# An antibody Fv against a Rieske domain-containing protein

The target is a Rieske domain-containing protein from a Myxococcales bacterium.

Target sequence: MAYERVANLNDIPHGRGLCVEIGPVEVGLFRVGGEVYAMENRCPHGDAQLSEGDLAGCVIVCSAHGWDFDVTTGFKPGDPDGFPIPCFAVRIDGDDVSVDVDDVINMRRRR

Starting Fv, numbered sequentially along each chain: VH: EVQLVESGGGLVQPGGSLRLSCAASGFTFDDYWMHWVRQAPGKGLEWVGLIVAVNGGTIYDPKFQDRATISADNSKNTAYLQMNSLRAEDTAVYYCARQLGRVLLYWGQGTLVTVSS VL: DIQMTQSPSSLSASVGDRVTITCRASRDIGILLNWYQQKPGKAPKVLIYYASRLAEGVPSRFSGSGSGTDYTLTISSLQPEDFATYYCLQRFDFSPTFGQGTKVEIK

A model of the two together, with the target as the first chain:
Amino acid sequence: MAYERVANLNDIPHGRGLCVEIGPVEVGLFRVGGEVYAMENRCPHGDAQLSEGDLAGCVIVCSAHGWDFDVTTGFKPGDPDGFPIPCFAVRIDGDDVSVDVDDVINMRRRR
Amino acid sequence: EVQLVESGGGLVQPGGSLRLSCAASGFTFDDYWMHWVRQAPGKGLEWVGLIVAVNGGTIYDPKFQDRATISADNSKNTAYLQMNSLRAEDTAVYYCARQLGRVLLYWGQGTLVTVSS
Amino acid sequence: DIQMTQSPSSLSASVGDRVTITCRASRDIGILLNWYQQKPGKAPKVLIYYASRLAEGVPSRFSGSGSGTDYTLTISSLQPEDFATYYCLQRFDFSPTFGQGTKVEIK
């Protein structure tokens, strides 16, 4: 699958995320420090949308059980060997935000 | 074109072991989660486990935890299922499937394992 | 562990019939339920994802509904190619669980 244009940059809120759908994938879009990050939008322990949580720095806090995830890597802070939420490649062209859900990038951004 | 091809099935004696392969093509293997699912003749689908190809992490259904091992060789675009201490009830067609989002979207054709004396 | 109870286990129907299959989860799984069709000798094929979203290429006679614990797959007018076994699958957590399956047979 290739990049699909899914949002206008200006529609992505600060302090939380924006949920978009790409085929069978719900994607959360998060703005951090002038960048946009994309990850699967469902908290792994439930039906909670991560985009509706609180984004502080690069950490999104799930509204259901208070689990937190680094949107740049998909891992819980302090759990680098855990199971990450899939993160996807993002391209910004002007105000157009595009995501490639077939380009999972968790290991490329992991420290 | 995404393809998944299982192999390594056949006749195995009780107490024996199997090692199945799932050869993948048409996509970047490292980017995906691979699942193993089995189906006994005339029975329903049963999830065995998964591997996260990017870091090698695995999750198993508890009933298989003690005797199944899922692994991957990313250089060969191949996932493996090793099962030990086989019994007659392990007779099944074994499928691999590739996840996209929360959907098992692509499936192989399956490989039959028969556990019989 | 999330248990999925599917009913009926089998049903007989004629071409043109409306068919309804249900799936119940042992806990609230929201909309994180998929439906699969499997024909004899073939791998399963996804029909519905997230309880109600039709997969690409699936005929509109198929529909899904439900949220929470109770889910329904409906075939509005059964066609000859729809005689198959249908499975629900929960994806609430990383450890998916299939329902037992519903075999739809020709009457």

All structures and binding outcomes here come from prediction, and none has been measured.

## The light-chain surface

In your opinion, does light F92E push affinity up or down from the starting design, our first template?

Prediction: Down. Light F92, in CDR-L3, rests against target G46, and with glutamate no reliable binding pose emerges. A negative charge may sit badly so near target D47.

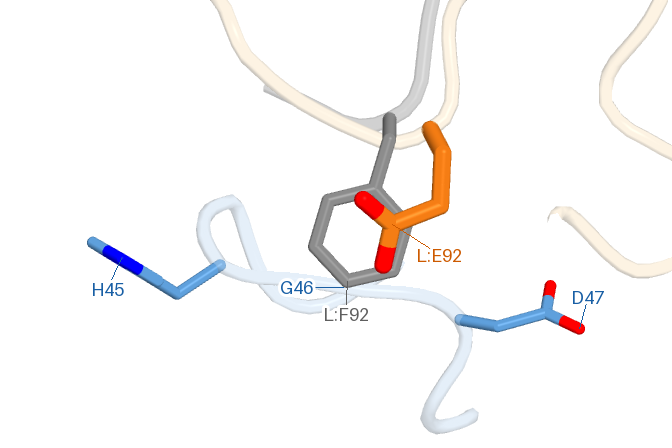
Light F92E beside target H45, G46 and D47, with the old side chain gray, the new one orange and target residues blue. In every panel, a dashed line is a polar contact in that particular model; a bond that most other predictions lack is treated as absent in the text.

Does light Y49T undermine what the template does well?

Prediction: Yes, it weakens binding. Light Y49 is a framework residue, yet it lies against target G23 and P24. The variant has no convincing pose, perhaps because threonine is too short to cover this loop as a flat ring does.

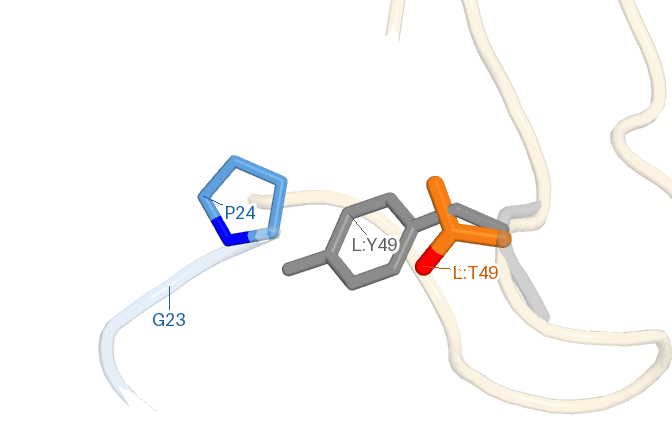
Light Y49T, overlaid on the template's pose, with target G23 and P24.

## CDR-H1, CDR-H2 and CDR-L3

Is heavy D30P/I59H a poorer binder than the template?

Prediction: No, a better one. In CDR-H1, heavy D30 has no consistent partner, whereas proline meets target M107, a suitable nonpolar neighbor. In CDR-H2, histidine keeps the isoleucine's contact with target F83. Heavy N55 also gains a hydrogen bond to the target P80 backbone, and light F92 reaches target D47. Neither mutation can be credited alone, and both enter the template.

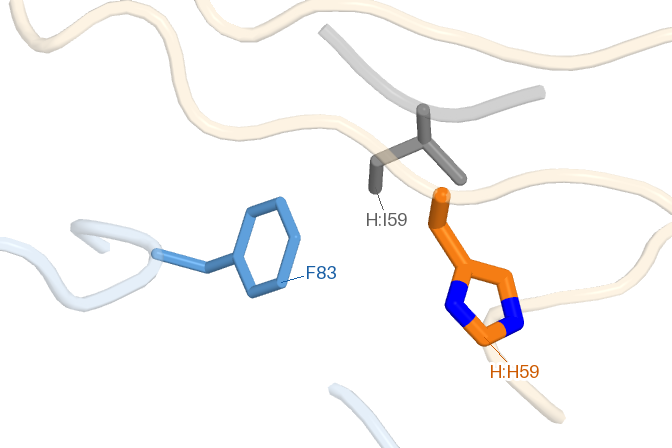
Heavy I59H beside target F83.

Compare heavy D31S/light F92M with the template: which binds more tightly?

Prediction: Neither; they look equivalent. Heavy S31 still touches target V104 but lacks the aspartate's hydrogen bond to the target M107 backbone. Light M92 keeps target D47 and lets go of G46. Hydrogen bonds from heavy V54 to target R110 and heavy N55 to target P80 also disappear. The contacts do not explain why these losses are tolerated. The template stays.

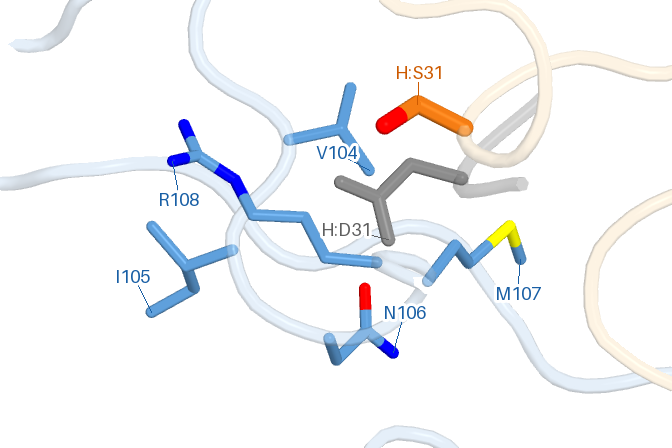
Heavy D31S with target V104 through R108.

True or false: light F92E would cost this template some of its binding.

Prediction: True, and the loss is large. Here light F92 lies against target G46 and D47 and shares a backbone hydrogen bond with G46. Glutamate again yields no reliable pose, consistent with repulsion between two acids.

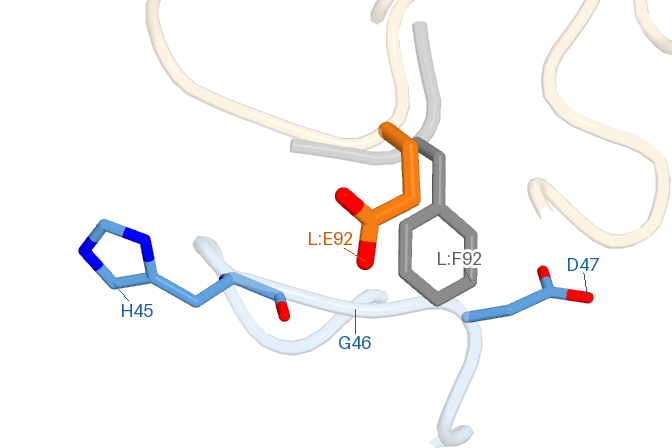
Light F92E near target H45, G46 and D47.

## CDR-H3 and the surrounding loops

After heavy R102Y/light Y49P, how well does the Fv bind?

Prediction: Probably far less well. Heavy R102, in CDR-H3, hydrogen-bonds to the backbone of target C43 and G46, a job suited to arginine's several donors. Light Y49 covers target G23 and P24 and bonds to the G23 backbone, which proline's side chain cannot do. No credible pose remains, and either mutation could be responsible.

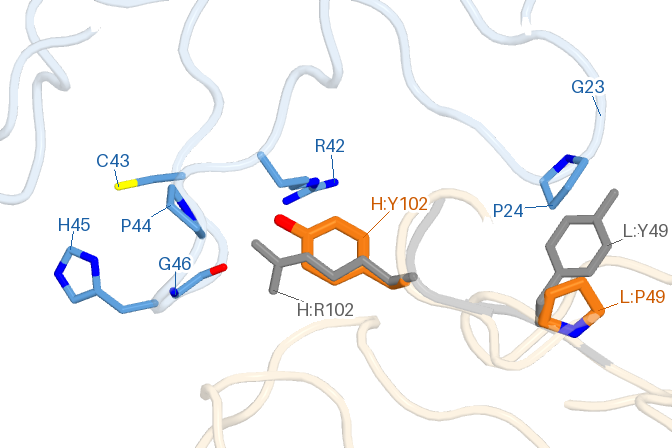
Heavy R102Y/light Y49P, overlaid on the template's pose, with target G23, P24 and R42 through G46.

Would you expect heavy L100Y to raise or lower affinity?

Prediction: Lower it, sharply. Heavy L100, also in CDR-H3, nestles against target P24 and V25, a good nonpolar match for leucine. With tyrosine the complex cannot be modelled confidently. The larger ring may be hard to accommodate among this template's neighboring residues.

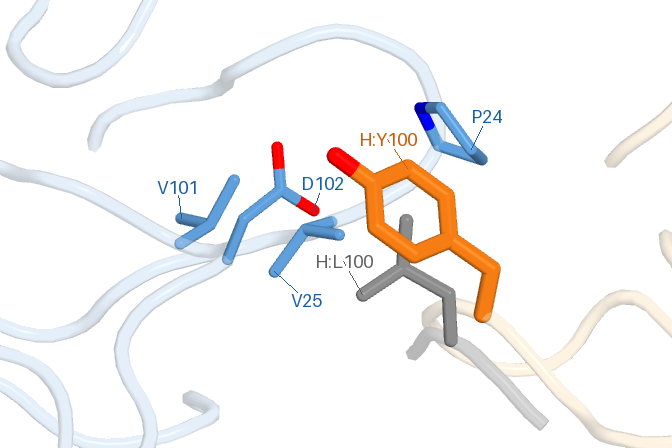
Heavy L100Y with target P24, V25, V101 and D102.

Does heavy N55K/light L32F undermine the template's hold on the target?

Prediction: Yes, it does. Heavy N55, in CDR-H2, hydrogen-bonds to the backbone of target P80, D81 and G82. Lysine gives this up and lies against target R110, a like charge. In CDR-L1, phenylalanine keeps the leucine's contact with target D47 and adds R42.

Heavy D31 and V54 gain contacts, but heavy V103 leaves target P24, and light R53 and F92 lose hydrogen bonds to the target backbone. The lost bonds may outweigh the new packing, though the mutations are not tested separately.

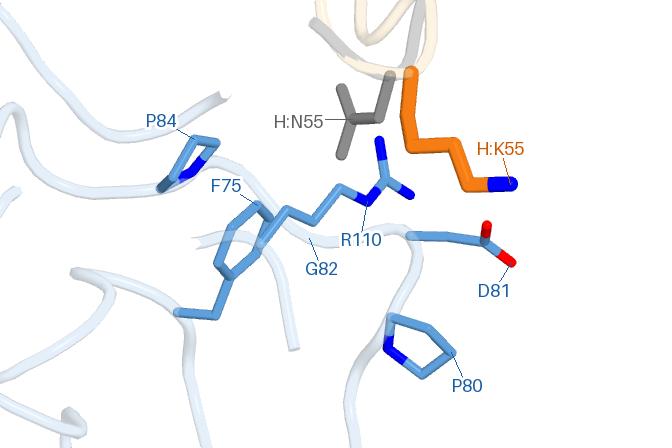
Heavy N55K with target F75, P80, D81, G82, P84 and R110.

## Around target F83, P24 and D47

Is heavy W33Y a poorer binder than the template?

Prediction: No, it is a better binder. Both CDR-H1 rings lie against target F83, but tyrosine adds a hydrogen bond to the target P84 backbone. That bond plausibly explains the gain, which comes despite light F92 losing its backbone bond to target G46. Heavy W33Y is carried forward.

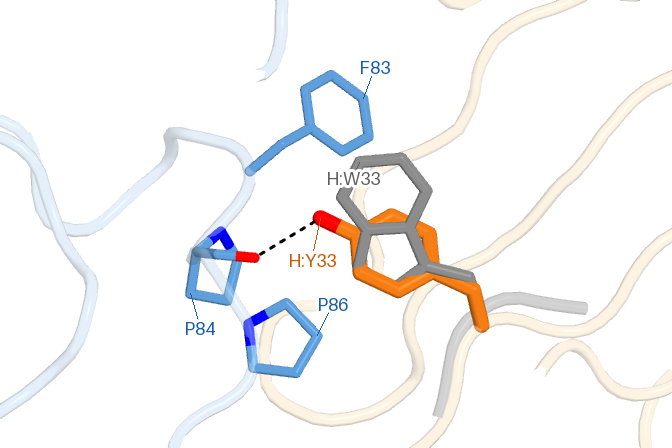
Heavy W33Y with target F83, P84 and P86.

Which binds more tightly, heavy V103I/light R53Y or the template?

Prediction: The template, by a wide margin. Heavy V103, in CDR-H3, touches target P24. Light R53, in CDR-L2, forms a salt bridge with target E21 and a hydrogen bond to the G23 backbone. The variant finds no dependable pose. Tyrosine cannot supply the salt bridge, but crowding by isoleucine could also contribute.

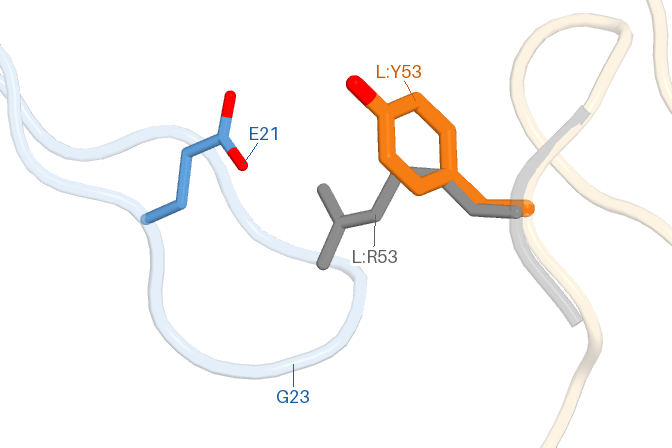
Light R53Y with target E21 and G23.

True or false: light F94L would cost the Fv some binding.

Prediction: False; it gains binding. Light F94, in CDR-L3, touches target P44 and F83, while leucine touches only F83. A smaller nonpolar side chain may fit more comfortably, though the contacts alone do not account for the gain. Light F94L joins the template.

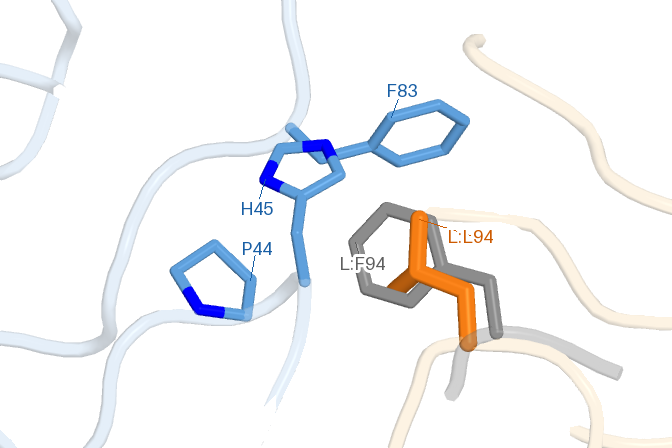
Light F94L with target P44, H45 and F83.

After heavy V52I/light L32Q, how well does the Fv bind?

Prediction: Probably better than before. In CDR-H2, isoleucine meets target F83 and P84 as valine does, with slightly more nonpolar bulk. Light Q32 keeps the leucine's contact with target D47 and adds a hydrogen bond, an amide being a natural partner for a carboxylate. Heavy Y32 gains a bond to the target V104 backbone, while light Y50 stops packing against target P24. The gain belongs to the pair, and both are carried forward.

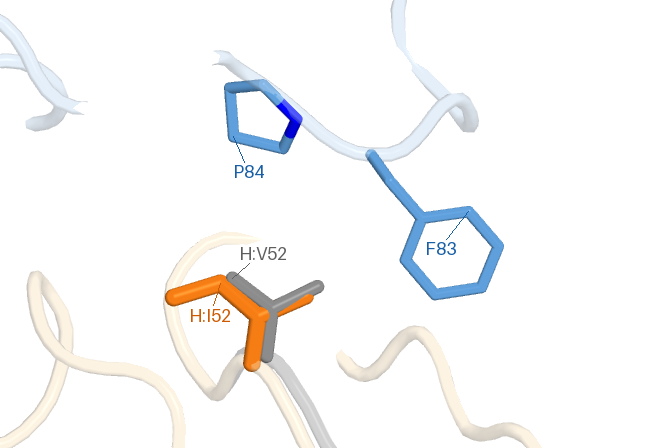
Heavy V52I beside target F83 and P84.

## CDR-L1 and CDR-L3

What is your view: does light I31K/F92E move affinity up or down?

Prediction: Down, a long way. Light I31 only grazes target R42 and D47, and lysine finds no lasting partner. Light E92 touches target G46 and bonds to its backbone, but abandons the phenylalanine's contact with D47. Light Q32 also loses target D47, and light Y50 loses its bond to the target P24 backbone. The added acid may unsettle this patch, although lysine could share the blame.

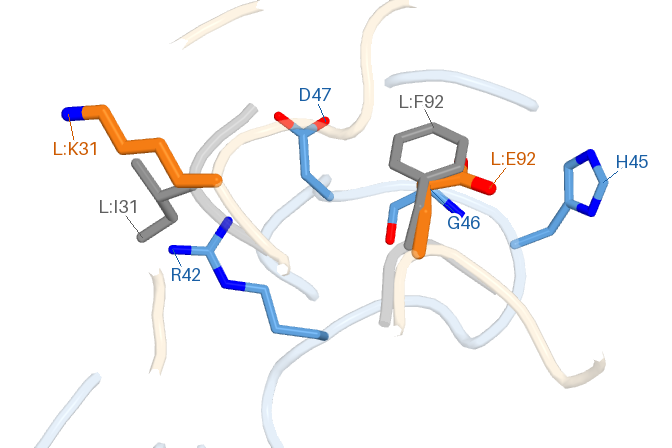
Light I31K/F92E with target R42, H45, G46 and D47.

Does light P96I undermine the template's binding?

Prediction: No, it keeps pace. Neither side chain at this CDR-L3 position makes steady contact with the target, which may be why the swap matters little. Heavy N55 gains a hydrogen bond to the target D81 backbone without evident benefit. The template is unchanged.

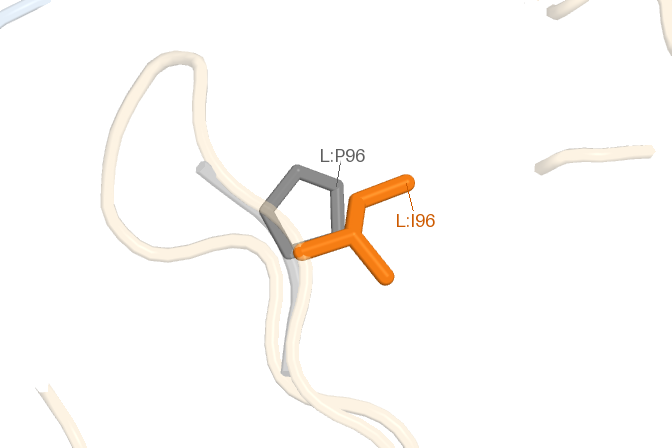
Light P96I, with no target residue close enough to draw.

## The heavy chain at target V25 and D102

Is heavy Y32R/L100R a poorer binder than the template?

Prediction: Yes, much poorer. Heavy Y32, in CDR-H1, rests on target V104 and hydrogen-bonds to the backbone of D102 and V104. Heavy L100 covers target P24 and V25. With two arginines there is no trustworthy pose, possibly because one brings a charge onto that nonpolar patch.

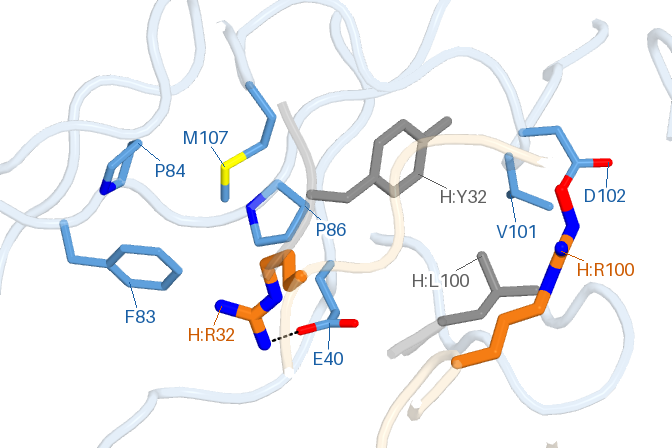
Heavy Y32R/L100R with target residues including E40, F83, V101 and D102.

Compare heavy Y32R/L100Y with the template: which binds more tightly?

Prediction: Neither; they look about equal. Heavy R32 trades the tyrosine's contacts for a salt bridge with target D102 and a bond to the V101 backbone. Heavy Y100 retains target P24 and V25 while touching and hydrogen-bonding to D102. Heavy P30 and D31 lose target M107, heavy I52 leaves target F83 and gains M107, and light Y50 regains target P24.

This design differs from the previous one only at heavy 100, so arginine there looks like the liability. Tyrosine's tolerance here may depend on heavy R32 or on the template's newer mutations. The template stays.

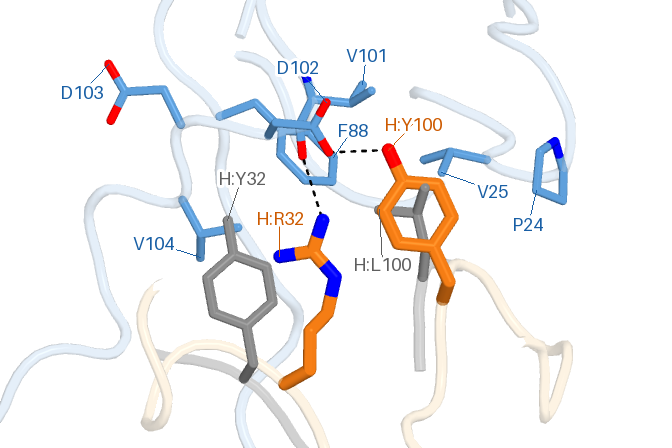
Heavy Y32R/L100Y with target residues including P24, V25, V101 and D102.

## The light chain at target D47 and G23

True or false: light F92E alone would cost the current template some binding.

Prediction: True, binding is lost. Glutamate keeps contact with target G46 and adds a backbone hydrogen bond there, while heavy R102 gains one to the target R42 backbone. Yet the phenylalanine's contact with target D47 disappears, again suggesting that the two acids avoid each other.

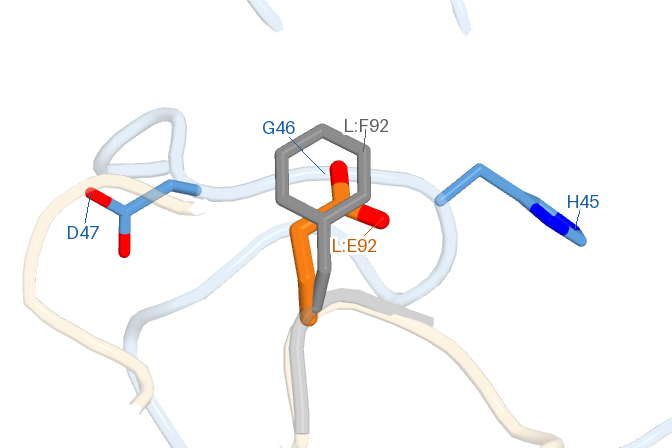
Light F92E next to target H45, G46 and D47.

After light G30Y/Y49K, how well does the Fv bind?

Prediction: Probably far less well. Light G30, in CDR-L1, just brushes target D47, and a tyrosine may not fit there. Lysine removes the light Y49 ring that covers target G23 and P24 and bonds to the G23 backbone. No convincing pose emerges, and the two effects cannot be separated.

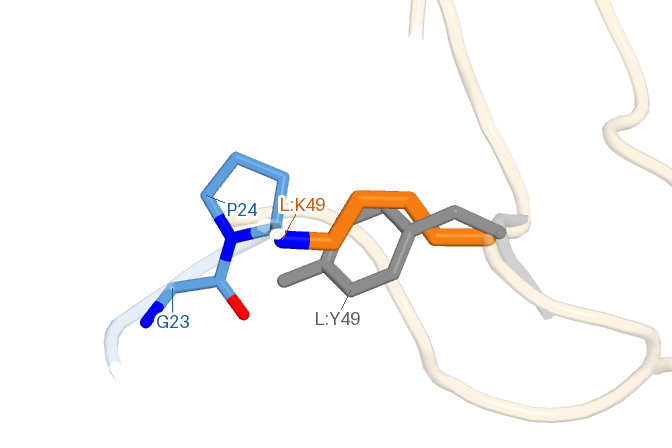
Light Y49K, overlaid on the template's pose, with target G23 and P24.

## The whole interface

The best design carries heavy D30P/W33Y/V52I/I59H and light L32Q/F94L. It is predicted to bind far better than the starting Fv, with a confidently modelled interface.

Final sequence: VH: EVQLVESGGGLVQPGGSLRLSCAASGFTFPDYYMHWVRQAPGKGLEWVGLIIAVNGGTHYDPKFQDRATISADNSKNTAYLQMNSLRAEDTAVYYCARQLGRVLLYWGQGTLVTVSS VL: DIQMTQSPSSLSASVGDRVTITCRASRDIGIQLNWYQQKPGKAPKVLIYYASRLAEGVPSRFSGSGSGTDYTLTISSLQPEDFATYYCLQRFDLSPTFGQGTKVEIK

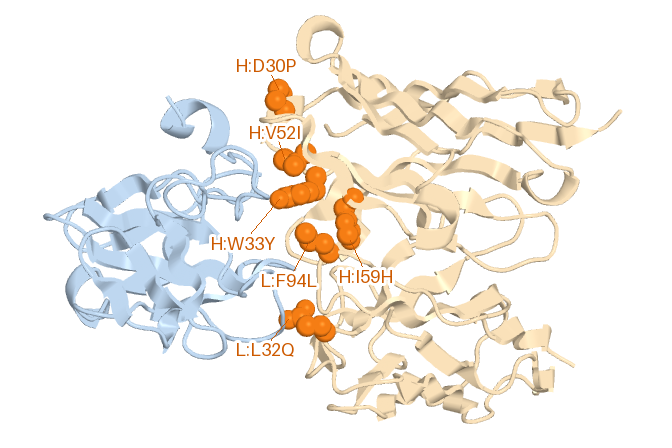
The final complex, with the target pale blue, the binder pale orange and side chains that differ from the start as orange spheres.

The predictions favor surrounding target F83 and P84 with nonpolar or ring-shaped side chains: heavy Y33, L50, I52 and H59, and light L94. Heavy P30 and V54 give target M107 similar company.

They also favor hydrogen bonds to the target's backbone, from heavy Y32, Y33, N55 and R102. Among the target's acids, E21 pairs with light R53, D102 with heavy R98, and D47 with the neutral amide of light Q32.

At target G23, P24 and V25, the models prefer the ring of light Y49 and an uncharged side chain at heavy 100, most dependably leucine. They argue against glutamate at light 92, arginine at heavy 100 and replacing light Y49. Replacements of heavy N55, heavy R102 and light R53 also call for caution, although each is tested only alongside another mutation.